The surface this nanobody covers is a helical patch on a cytochrome c domain-containing protein from Bacteroidota, where small greasy side chains sit among several positive charges and a few acids. All structures and binding outcomes described here came from a prediction model; none was measured, and whether any of these designs really binds is unknown. Residues are numbered sequentially along each chain as shown, not by an antibody numbering scheme.

Target sequence: MFFGFNSAPPKVPDARQVKKSADAVRAGTKIYLDKCQICHDAQDIDMRKKSYTQMMPMLASMVDMEKLSKKEIDQVAAYVYSVSKK

Starting nanobody sequence: QVQLVESGGGLVQAGGSLRLSCAASERLDSLGTMGWFRQAPGKEREFVAAIETSDGDTDYADSVKGRFTISRDNNKNTISLQMNSLKPEDTAVYYCAAMRADVILPESEFYTHWGQGTQVTVSS

In silico complex, binder last:
Amino acid sequence: MFFGFNSAPPKVPDARQVKKSADAVRAGTKIYLDKCQICHDAQDIDMRKKSYTQMMPMLASMVDMEKLSKKEIDQVAAYVYSVSKK
Amino acid sequence: QVQLVESGGGLVQAGGSLRLSCAASERLDSLGTMGWFRQAPGKEREFVAAIETSDGDTDYADSVKGRFTISRDNNKNTISLQMNSLKPEDTAVYYCAAMRADVILPESEFYTHWGQGTQVTVSS
């Protein structure tokens, strides 16, 4: 890891750090549906074509825009991981 | 945009069997999880069973475990619900539903796509 490359927006977990339990996904799904102003079926179709790592920039932008707490970020990340290509 | 169309509902005597089918207008692997809900008159829609379309993992409501079996046919873009040992309490409109996530959640609010429903009536 090179210094300075991780000075981006609020940290979101990488694929290894994501909580994968059904409870985390349930909570994250509620946050995503409630807070994501651009959520619709076309967006979900696109998310299923990308890995979680490919989705991390979008997730980082969304969590920053929505001012999500650390707990909420972890939960929304669980949801995004559950949709993403494995 | 995905269309879900149920078939196979009808009238059956208690103890009998019925098989529901749901055809999807797109490949099941683009839909993460599909399942069945039911709603009796005056009651809230309740979870019955679901299947993750990629790996075939399933989950069932306690009230139907051992009697109902959900299955998928990815080649035909269908899921099915085999209902055995039917009881009058199983009488409801059965809805096919889908969500674009690889997780089974029983809350109807997470399913973004719904069929029109098919009536199942179990007489005593």

On the target, the patch draws on Ala22, Val25, Arg26, Thr29, Lys30 and Leu33, then Asp41, Asp44, Ile45 and Arg48, and finally Tyr79, Ser82, Val83 and Lys86 near the end of the chain. The binder meets it mostly with CDR3. In the starting model, binder Val103 lies against target Val25, and binder Leu105 and Phe110 cover the stretch around target Arg26. Binder Glu107 forms a salt bridge with Arg26, and binder Asp102 does the same with Arg48 and Lys86. In CDR1, the backbones of binder Asp29 and Ser30 hydrogen-bond to target Arg48.

## Round 1: R100M

The first substitution replaced Arg100, in the binder's CDR3, with methionine. For the binder in complex with the target, the R100M variant was predicted to be an affinity-enhancing change, by a clear margin, and it became the running best. Arg100 had made a salt bridge with target Asp41 and rested on Asp44, Ile45 and Arg48. Met100 gave up the salt bridge, stayed against Asp44 and Arg48, reached Val83, and gained a hydrogen bond from its backbone to Arg48. The backbone hydrogen bond from binder Asp29 to Arg48 was lost. A likely reason for the gain is that the arginine had been placed beside another positive charge, target Arg48, and methionine removes that conflict.

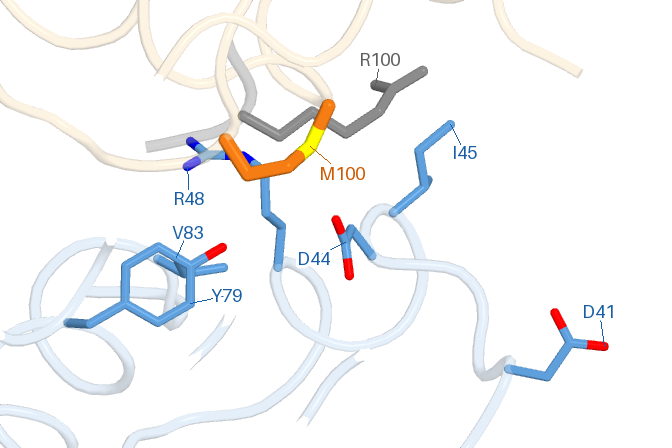
The R100M substitution in close-up, with the old side chain in gray, the new one in orange and target residues Asp41, Asp44, Ile45, Arg48, Tyr79 and Val83 in blue. In every panel, a dashed line is a polar contact in that particular model; a bond that most other predictions lack is treated as absent in the text.

## Round 2: M100Y/E107D

Two CDR3 positions changed together: Met100 to tyrosine and Glu107 to aspartate. For this binder, M100Y/E107D was predicted to hinder binding, by a large margin, so the running best stayed as it was. Met100 had been lying against target Asp44, Arg48 and Val83, while Glu107 held a salt bridge with Arg26. The model gave no reliable placement for the pair, so there are no new contacts to compare. Aspartate keeps the negative charge but is shorter, which may have weakened its hold on Arg26; the tyrosine could equally be to blame, and this round cannot separate them.

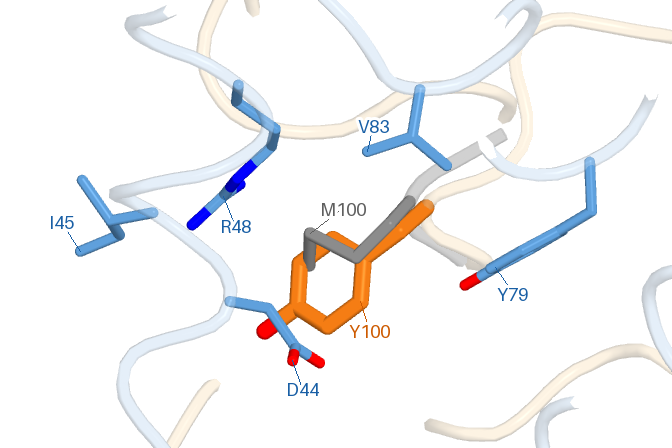
The M100Y substitution in close-up, with target residues Asp44, Ile45, Arg48, Tyr79 and Val83.

## Round 3: M99L

This round changed only Met99, also in CDR3, to leucine. Under M99L, the predicted affinity of this binder did not move appreciably, and the substitution was not carried forward. Neither side chain had a lasting contact with the target, and both are non-polar and similar in size, which probably explains the flat result. Some neighbors shifted: binder Thr112 and His113 picked up hydrogen bonds to target Asp44, Ala101 moved from Tyr79 to Ser82, and Met100 lost Val83.

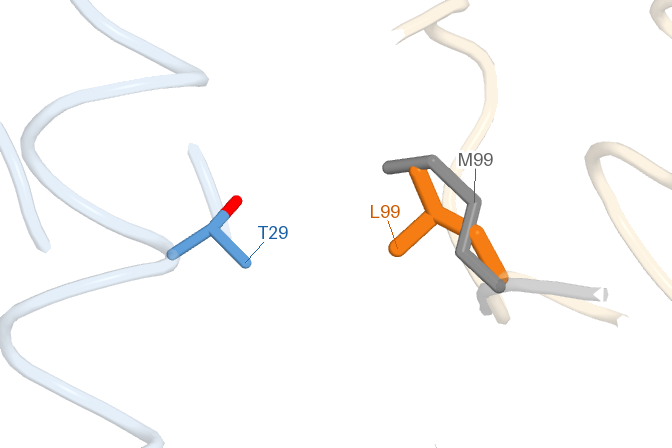
The M99L substitution in close-up, with target residue Thr29.

## Round 4: D29E/A101L

Here Asp29 in CDR1 became glutamate and Ala101 in CDR3 became leucine. For the binder in complex with the target, the D29E/A101L variant was predicted to be an affinity-neutral change, and the running best stood. Asp29 had only grazed target Arg48, and Glu29 found no stable partner. Ala101 had touched Tyr79; Leu101 lay against Ser82 and Val83 instead. Elsewhere, binder Asp102 lost its salt bridge with Lys86 and its backbone hydrogen bond with Ser82, and Val103 came away from Val25. The new greasy contact may simply have been paid for by those losses.

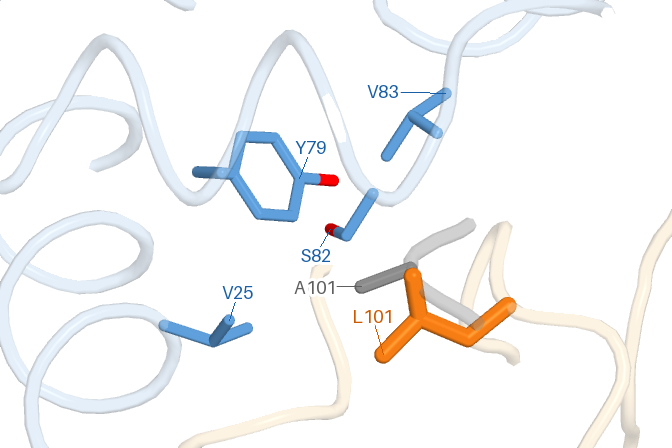
The A101L substitution in close-up, with target residues Val25, Tyr79, Ser82 and Val83.

## Round 5: D29L/F110Y

Asp29 was changed again, this time to leucine, along with Phe110 in CDR3, which became tyrosine. For this binder, D29L/F110Y was expected to hinder binding severely, and it was set aside. Phe110 had covered target Arg26, Thr29 and Lys30, a broad contact, whereas Asp29 had little to lose. The model could not place the new side chains with confidence. Tyrosine adds a polar hydroxyl to a ring that had been wholly non-polar, which may have cost something, but the leucine in CDR1 could also have contributed.

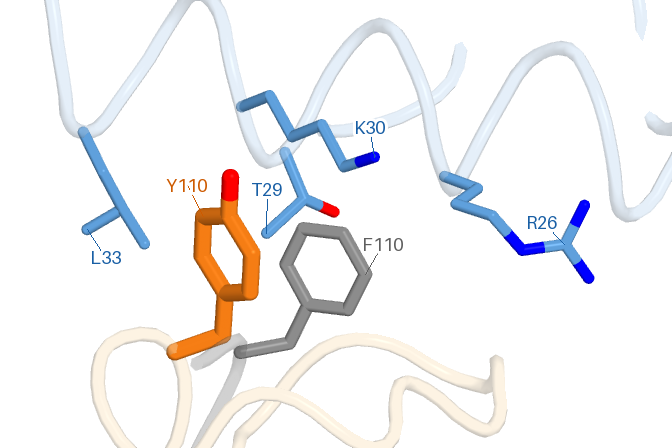
The F110Y substitution in close-up, with target residues Arg26, Thr29, Lys30 and Leu33.

## Round 6: L105F/E107L

Two CDR3 neighbors changed: Leu105 to phenylalanine and Glu107 to leucine. Under L105F/E107L, the computed affinity of this binder moved sharply downward, leaving the running best in place. Both original residues work on target Arg26, Leu105 by lying against it and Glu107 through a salt bridge. No dependable pose came out for the replacements. Leucine has no charge to offer Arg26, so the lost salt bridge is a plausible part of the penalty, though the larger ring at 105 changed at the same time.

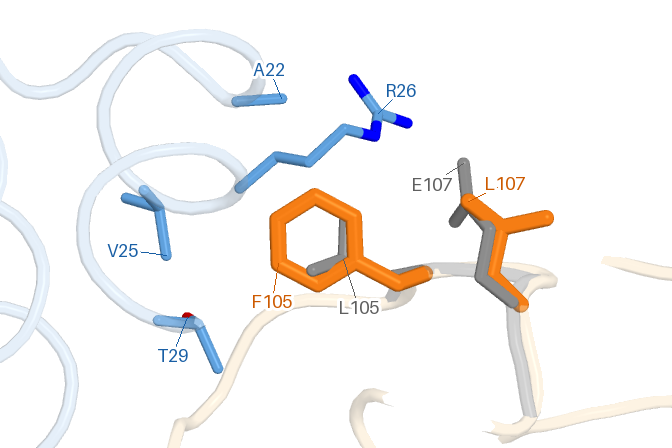
The L105F and E107L substitutions in close-up, laid onto the earlier design's pose, with target residues Ala22, Val25, Arg26 and Thr29.

## Round 7: L105T/F110I

Leu105 was changed to threonine and Phe110 to isoleucine, both in CDR3. For the binder in complex with the target, the L105T/F110I variant was predicted to be a strongly affinity-reducing change, and it was not kept. The two originals share target Arg26, with Phe110 extending over Thr29 and Lys30. The new arrangement was too uncertain to read. Both replacements are smaller, and threonine is more polar too, so a thinner non-polar cover over this stretch is a reasonable guess at the cause.

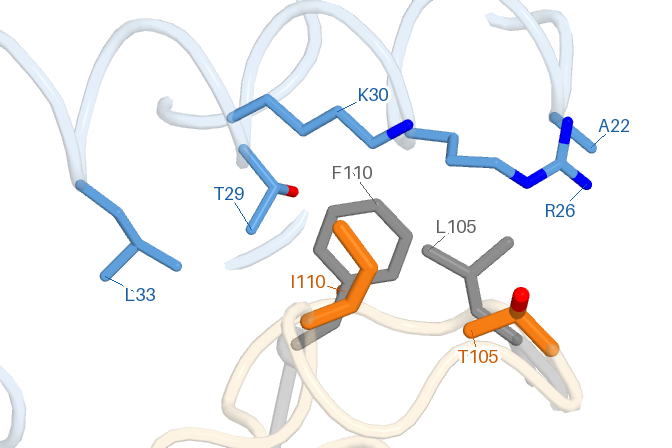
The F110I and L105T substitutions in close-up, with target residues Ala22, Arg26, Thr29, Lys30 and Leu33.

## Round 8: S30F/V103G

Ser30 in CDR1 became phenylalanine, and Val103 in CDR3 became glycine. For this binder, S30F/V103G was modelled to hinder binding, plainly though not as drastically as some other changes, and the running best held. Ser30 had used its backbone to hydrogen-bond with target Arg48, and Val103 had filled the space by Ala22 and Val25. The new positions were not resolved with any certainty. Glycine has no side chain to cover those two small non-polar residues, which may account for some of the loss.

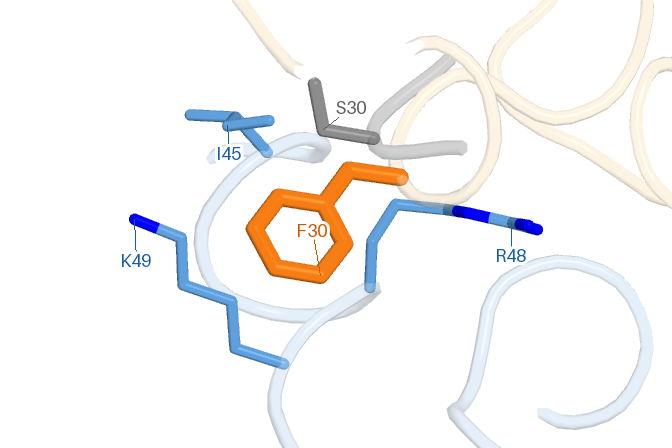
The S30F substitution in close-up, with target residues Ile45, Arg48 and Lys49.

## Round 9: D29S/A101S

Both substitutions introduced serine, at Asp29 in CDR1 and at Ala101 in CDR3. Under D29S/A101S, the predicted affinity of this binder moved upward by a large margin, and the pair was carried forward as the new running best. Asp29 had made only slight contact with target Arg48; Ser29 formed a backbone hydrogen bond to it. Ala101 had rested on Tyr79, while Ser101 formed a hydrogen bond to Ser82. A small polar residue at 101 plausibly suits the polar Ser82, but the pair was tested together, so the credit cannot be divided here.

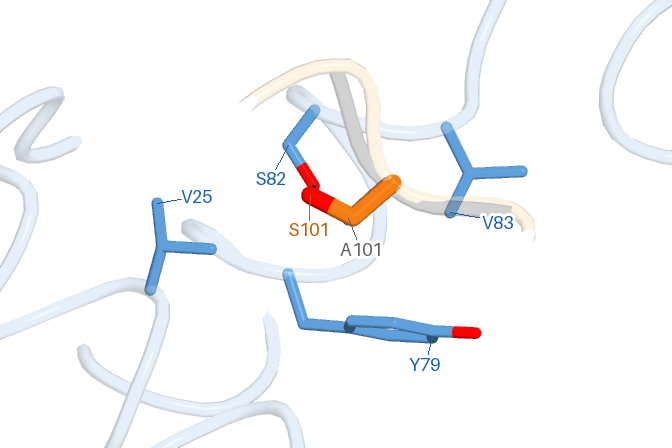
The A101S substitution in close-up, with target residues Val25, Tyr79, Ser82 and Val83.

## Round 10: G32I/P106I

Gly32 in CDR1 and Pro106 in CDR3 both became isoleucine. For the binder in complex with the target, the G32I/P106I variant was predicted to be a heavily affinity-reducing change, so the serine pair remained the running best. Neither original residue did much at the interface: Gly32 brushed target Arg48 and Pro106 brushed Arg26. The substituted version had no trustworthy pose. With so little contact to lose, the cause may lie in the loops themselves, since glycine and proline both have unusual backbone behavior that isoleucine does not reproduce.

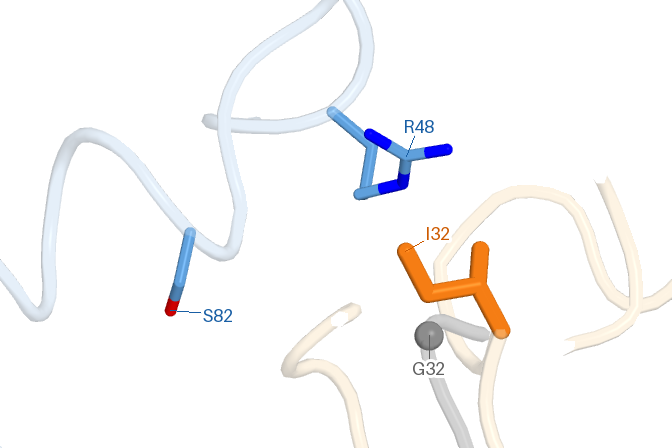
The G32I substitution in close-up, with target residues Arg48 and Ser82.

## Round 11: S101G

Ser101 in CDR3 was changed alone, to glycine. For this binder, S101G was predicted to hinder binding by a clear margin, and it was dropped. Ser101 had held a hydrogen bond to target Ser82. Gly101 kept only faint contact with Arg48, Ser82 and Val83, and the backbone hydrogen bond from neighboring Met100 to Arg48 disappeared as well. Glycine has no polar side chain, which fits the loss of the Ser82 interaction. Because nothing else changed, this result speaks directly for serine over glycine at 101.

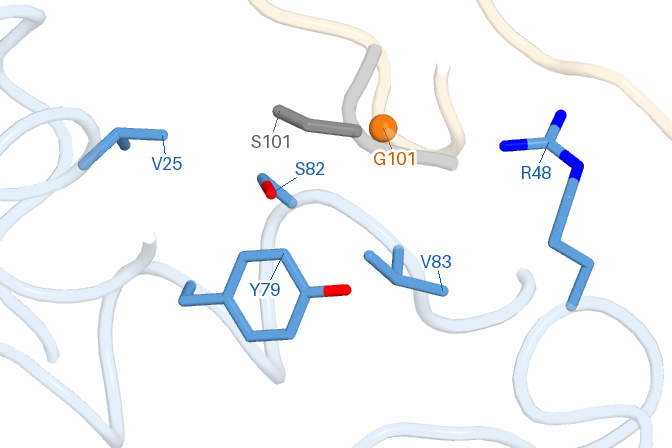
The S101G substitution in close-up, with target residues Val25, Arg48, Tyr79, Ser82 and Val83.

## Round 12: S30W/L105W

Tryptophan was placed at two sites, Ser30 in CDR1 and Leu105 in CDR3. Under S30W/L105W, the expected affinity of this binder moved far downward, and the running best was unchanged. Ser30 had sat lightly near target Ile45 and Arg48, and Leu105 had covered Arg26. The model offered no firm position for either tryptophan. Each is much larger than the residue it replaced, so crowding is a fair suspicion, though which site suffered more is unknown.

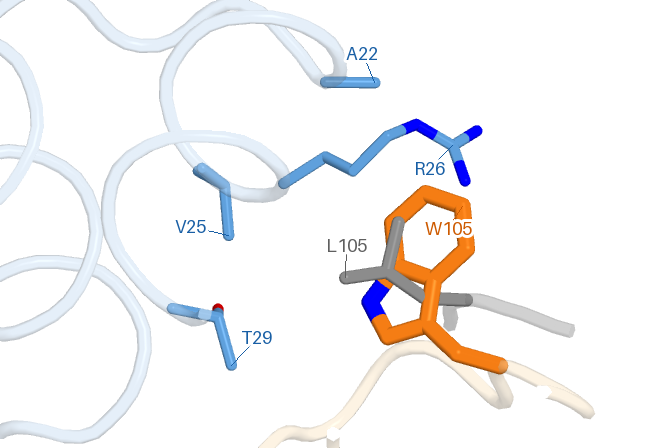
The L105W substitution in close-up, with target residues Ala22, Val25, Arg26 and Thr29.

## Round 13: S101N

Position 101 was changed alone once more, from serine to asparagine. For the binder in complex with the target, the S101N variant was predicted to be a strongly affinity-reducing change, and Ser101 stayed. The hydrogen bond to target Ser82 was gone, but Asn101 made one to Thr29 and lay against Tyr79 and Ser82. On paper that is more contact, not less, so the contacts do not explain the size of the drop. Being polar is evidently not enough at this position, at least to the model.

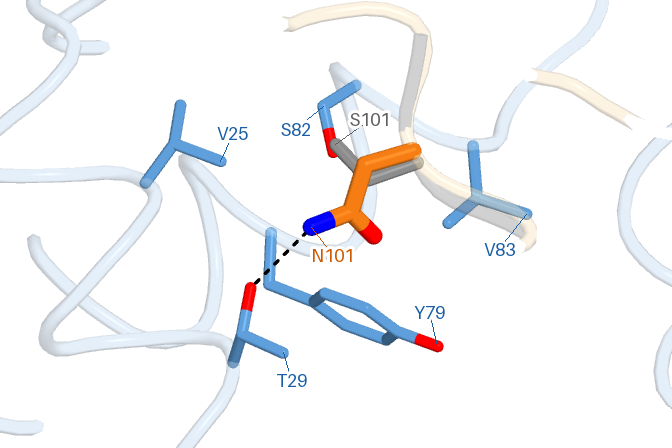
The S101N substitution in close-up, with target residues Val25, Thr29, Tyr79, Ser82 and Val83.

## Round 14: M100Q/V103W

In CDR3, Met100 became glutamine and Val103 became tryptophan. For this binder, M100Q/V103W was computed to hinder binding by a large margin, and neither change was kept. Gln100 still touched target Arg48 and Val83 but lost Asp44 and the backbone hydrogen bond to Arg48. Trp103 spread over Lys20, Ser21, Ala22 and Val25, more surface than valine had covered. Binder Glu26 gained a salt bridge with Arg48, while Ser29 lost its backbone hydrogen bond there and Thr112 left Leu33. Putting polar glutamine in a partly non-polar site may have hurt, but the two changes cannot be told apart.

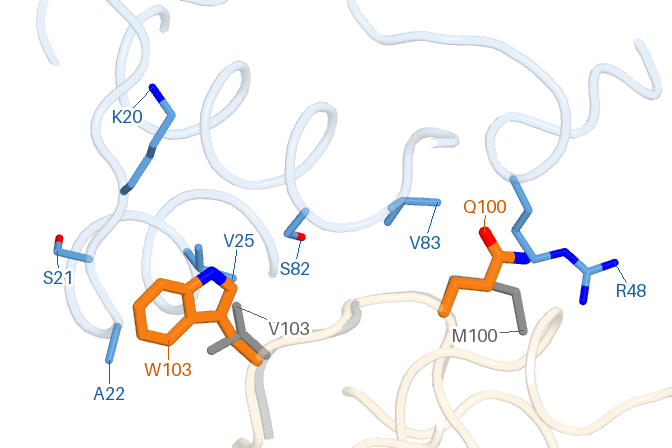
The M100Q and V103W substitutions in close-up, with target residues Lys20, Ser21, Ala22, Val25, Arg48, Ser82 and Val83.

## Round 15: M100L/F110L

Two CDR3 residues became leucine: Met100 and Phe110. Under M100L/F110L, the modelled affinity of this binder moved clearly upward, and the pair joined the running best. The contacts hardly changed. Leu100 kept target Asp44, Arg48 and Val83 along with the backbone hydrogen bond to Arg48, and Leu110 kept Arg26, Thr29 and Lys30. Binder Glu109 newly rested against Lys30. Both leucines preserve the non-polar character of their sites, but that explains why little was lost better than why something was gained.

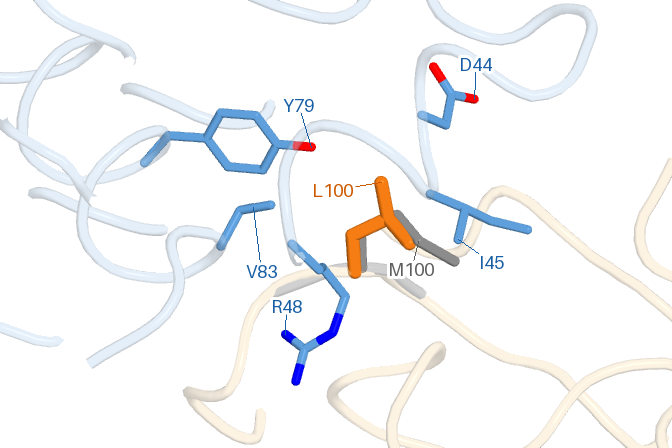
The M100L substitution in close-up, with target residues Asp44, Ile45, Arg48, Tyr79 and Val83.

## Round 16: L105I/T112Q

Leu105 became isoleucine and Thr112 became glutamine, both in CDR3. For the binder in complex with the target, the L105I/T112Q variant was predicted to be an affinity-reducing change, a plain one, and it was not adopted. Ile105 kept the same neighbors, target Val25 and Arg26. Gln112 stayed on Leu33 and added a hydrogen bond to Tyr79. However, binder Glu109 lost its salt bridge and packing with Lys30, and Val2 came away from Ile45. Losing that pairing of opposite charges is one plausible cost.

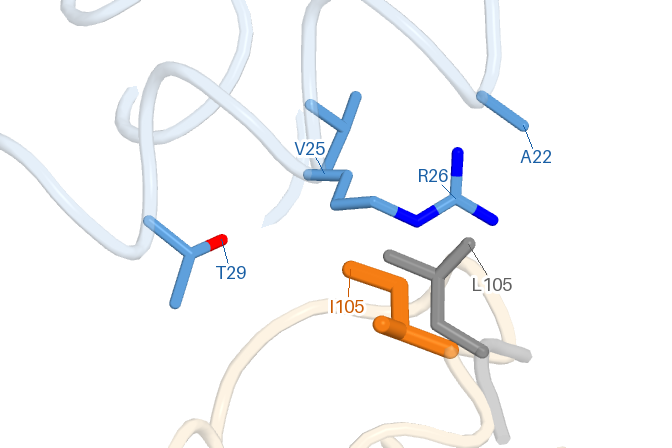
The L105I substitution in close-up, with target residues Ala22, Val25, Arg26 and Thr29.

## What this target wants from a binder

The overall best design is the one from round 15, which differs from the start by D29S/R100L/A101S/F110L and was predicted to bind far better than it.

Final nanobody sequence: QVQLVESGGGLVQAGGSLRLSCAASERLSSLGTMGWFRQAPGKEREFVAAIETSDGDTDYADSVKGRFTISRDNNKNTISLQMNSLKPEDTAVYYCAAMLSDVILPESELYTHWGQGTQVTVSS

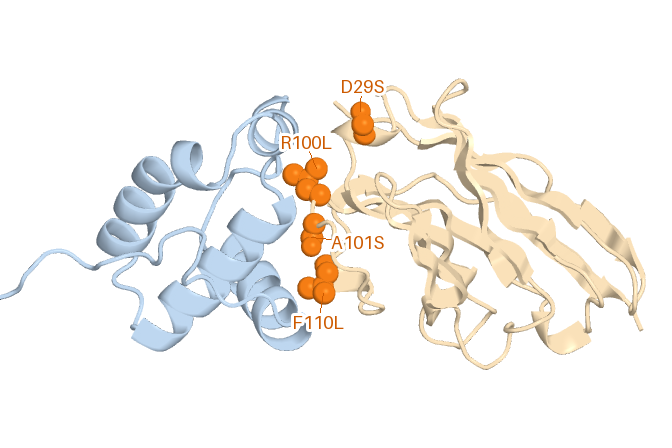
The whole final complex, with the target in pale blue, the binder in pale orange and the side chains that differ from the start shown as orange spheres.

CDR3 carries this interface. At binder position 100, next to target Asp44, Arg48 and Val83, the predictions favor an uncharged, non-polar side chain: methionine beat arginine on its own, and leucine did well alongside F110L. Tyrosine and glutamine fared badly there, though each had a partner change.

Position 101 has the cleanest evidence. With the rest of the design held fixed, serine was favored over both glycine and asparagine, so a small side chain able to hydrogen-bond near target Ser82 looks best.

Around target Val25, Arg26 and Lys30, the predictions favor valine at 103 and leucine at 105 and 110. Every replacement tried at 103 or 105 lost ground, including larger aromatics, but always in company, so those lessons are tentative. At 110, phenylalanine served well until leucine arrived, while tyrosine and isoleucine appeared only in losing pairs.

The positive charges on the target call for acids. Glu107 faces Arg26, Glu109 faces Lys30 and Asp102 faces Lys86; both changes at 107, shortening it or removing its charge, came in pairs that did much worse.

In CDR1, serine at 29 belongs to the best design, and the backbone there hydrogen-bonds to Arg48. Bulky aromatics at 30 are best avoided, as is replacing Gly32 and Pro106 together, with the same caution about paired changes. Above all, the predictions favor fit over sheer contact: asparagine at 101 and the tryptophan-bearing pair in round 14 touched more of the target in places, yet were expected to bind much less well.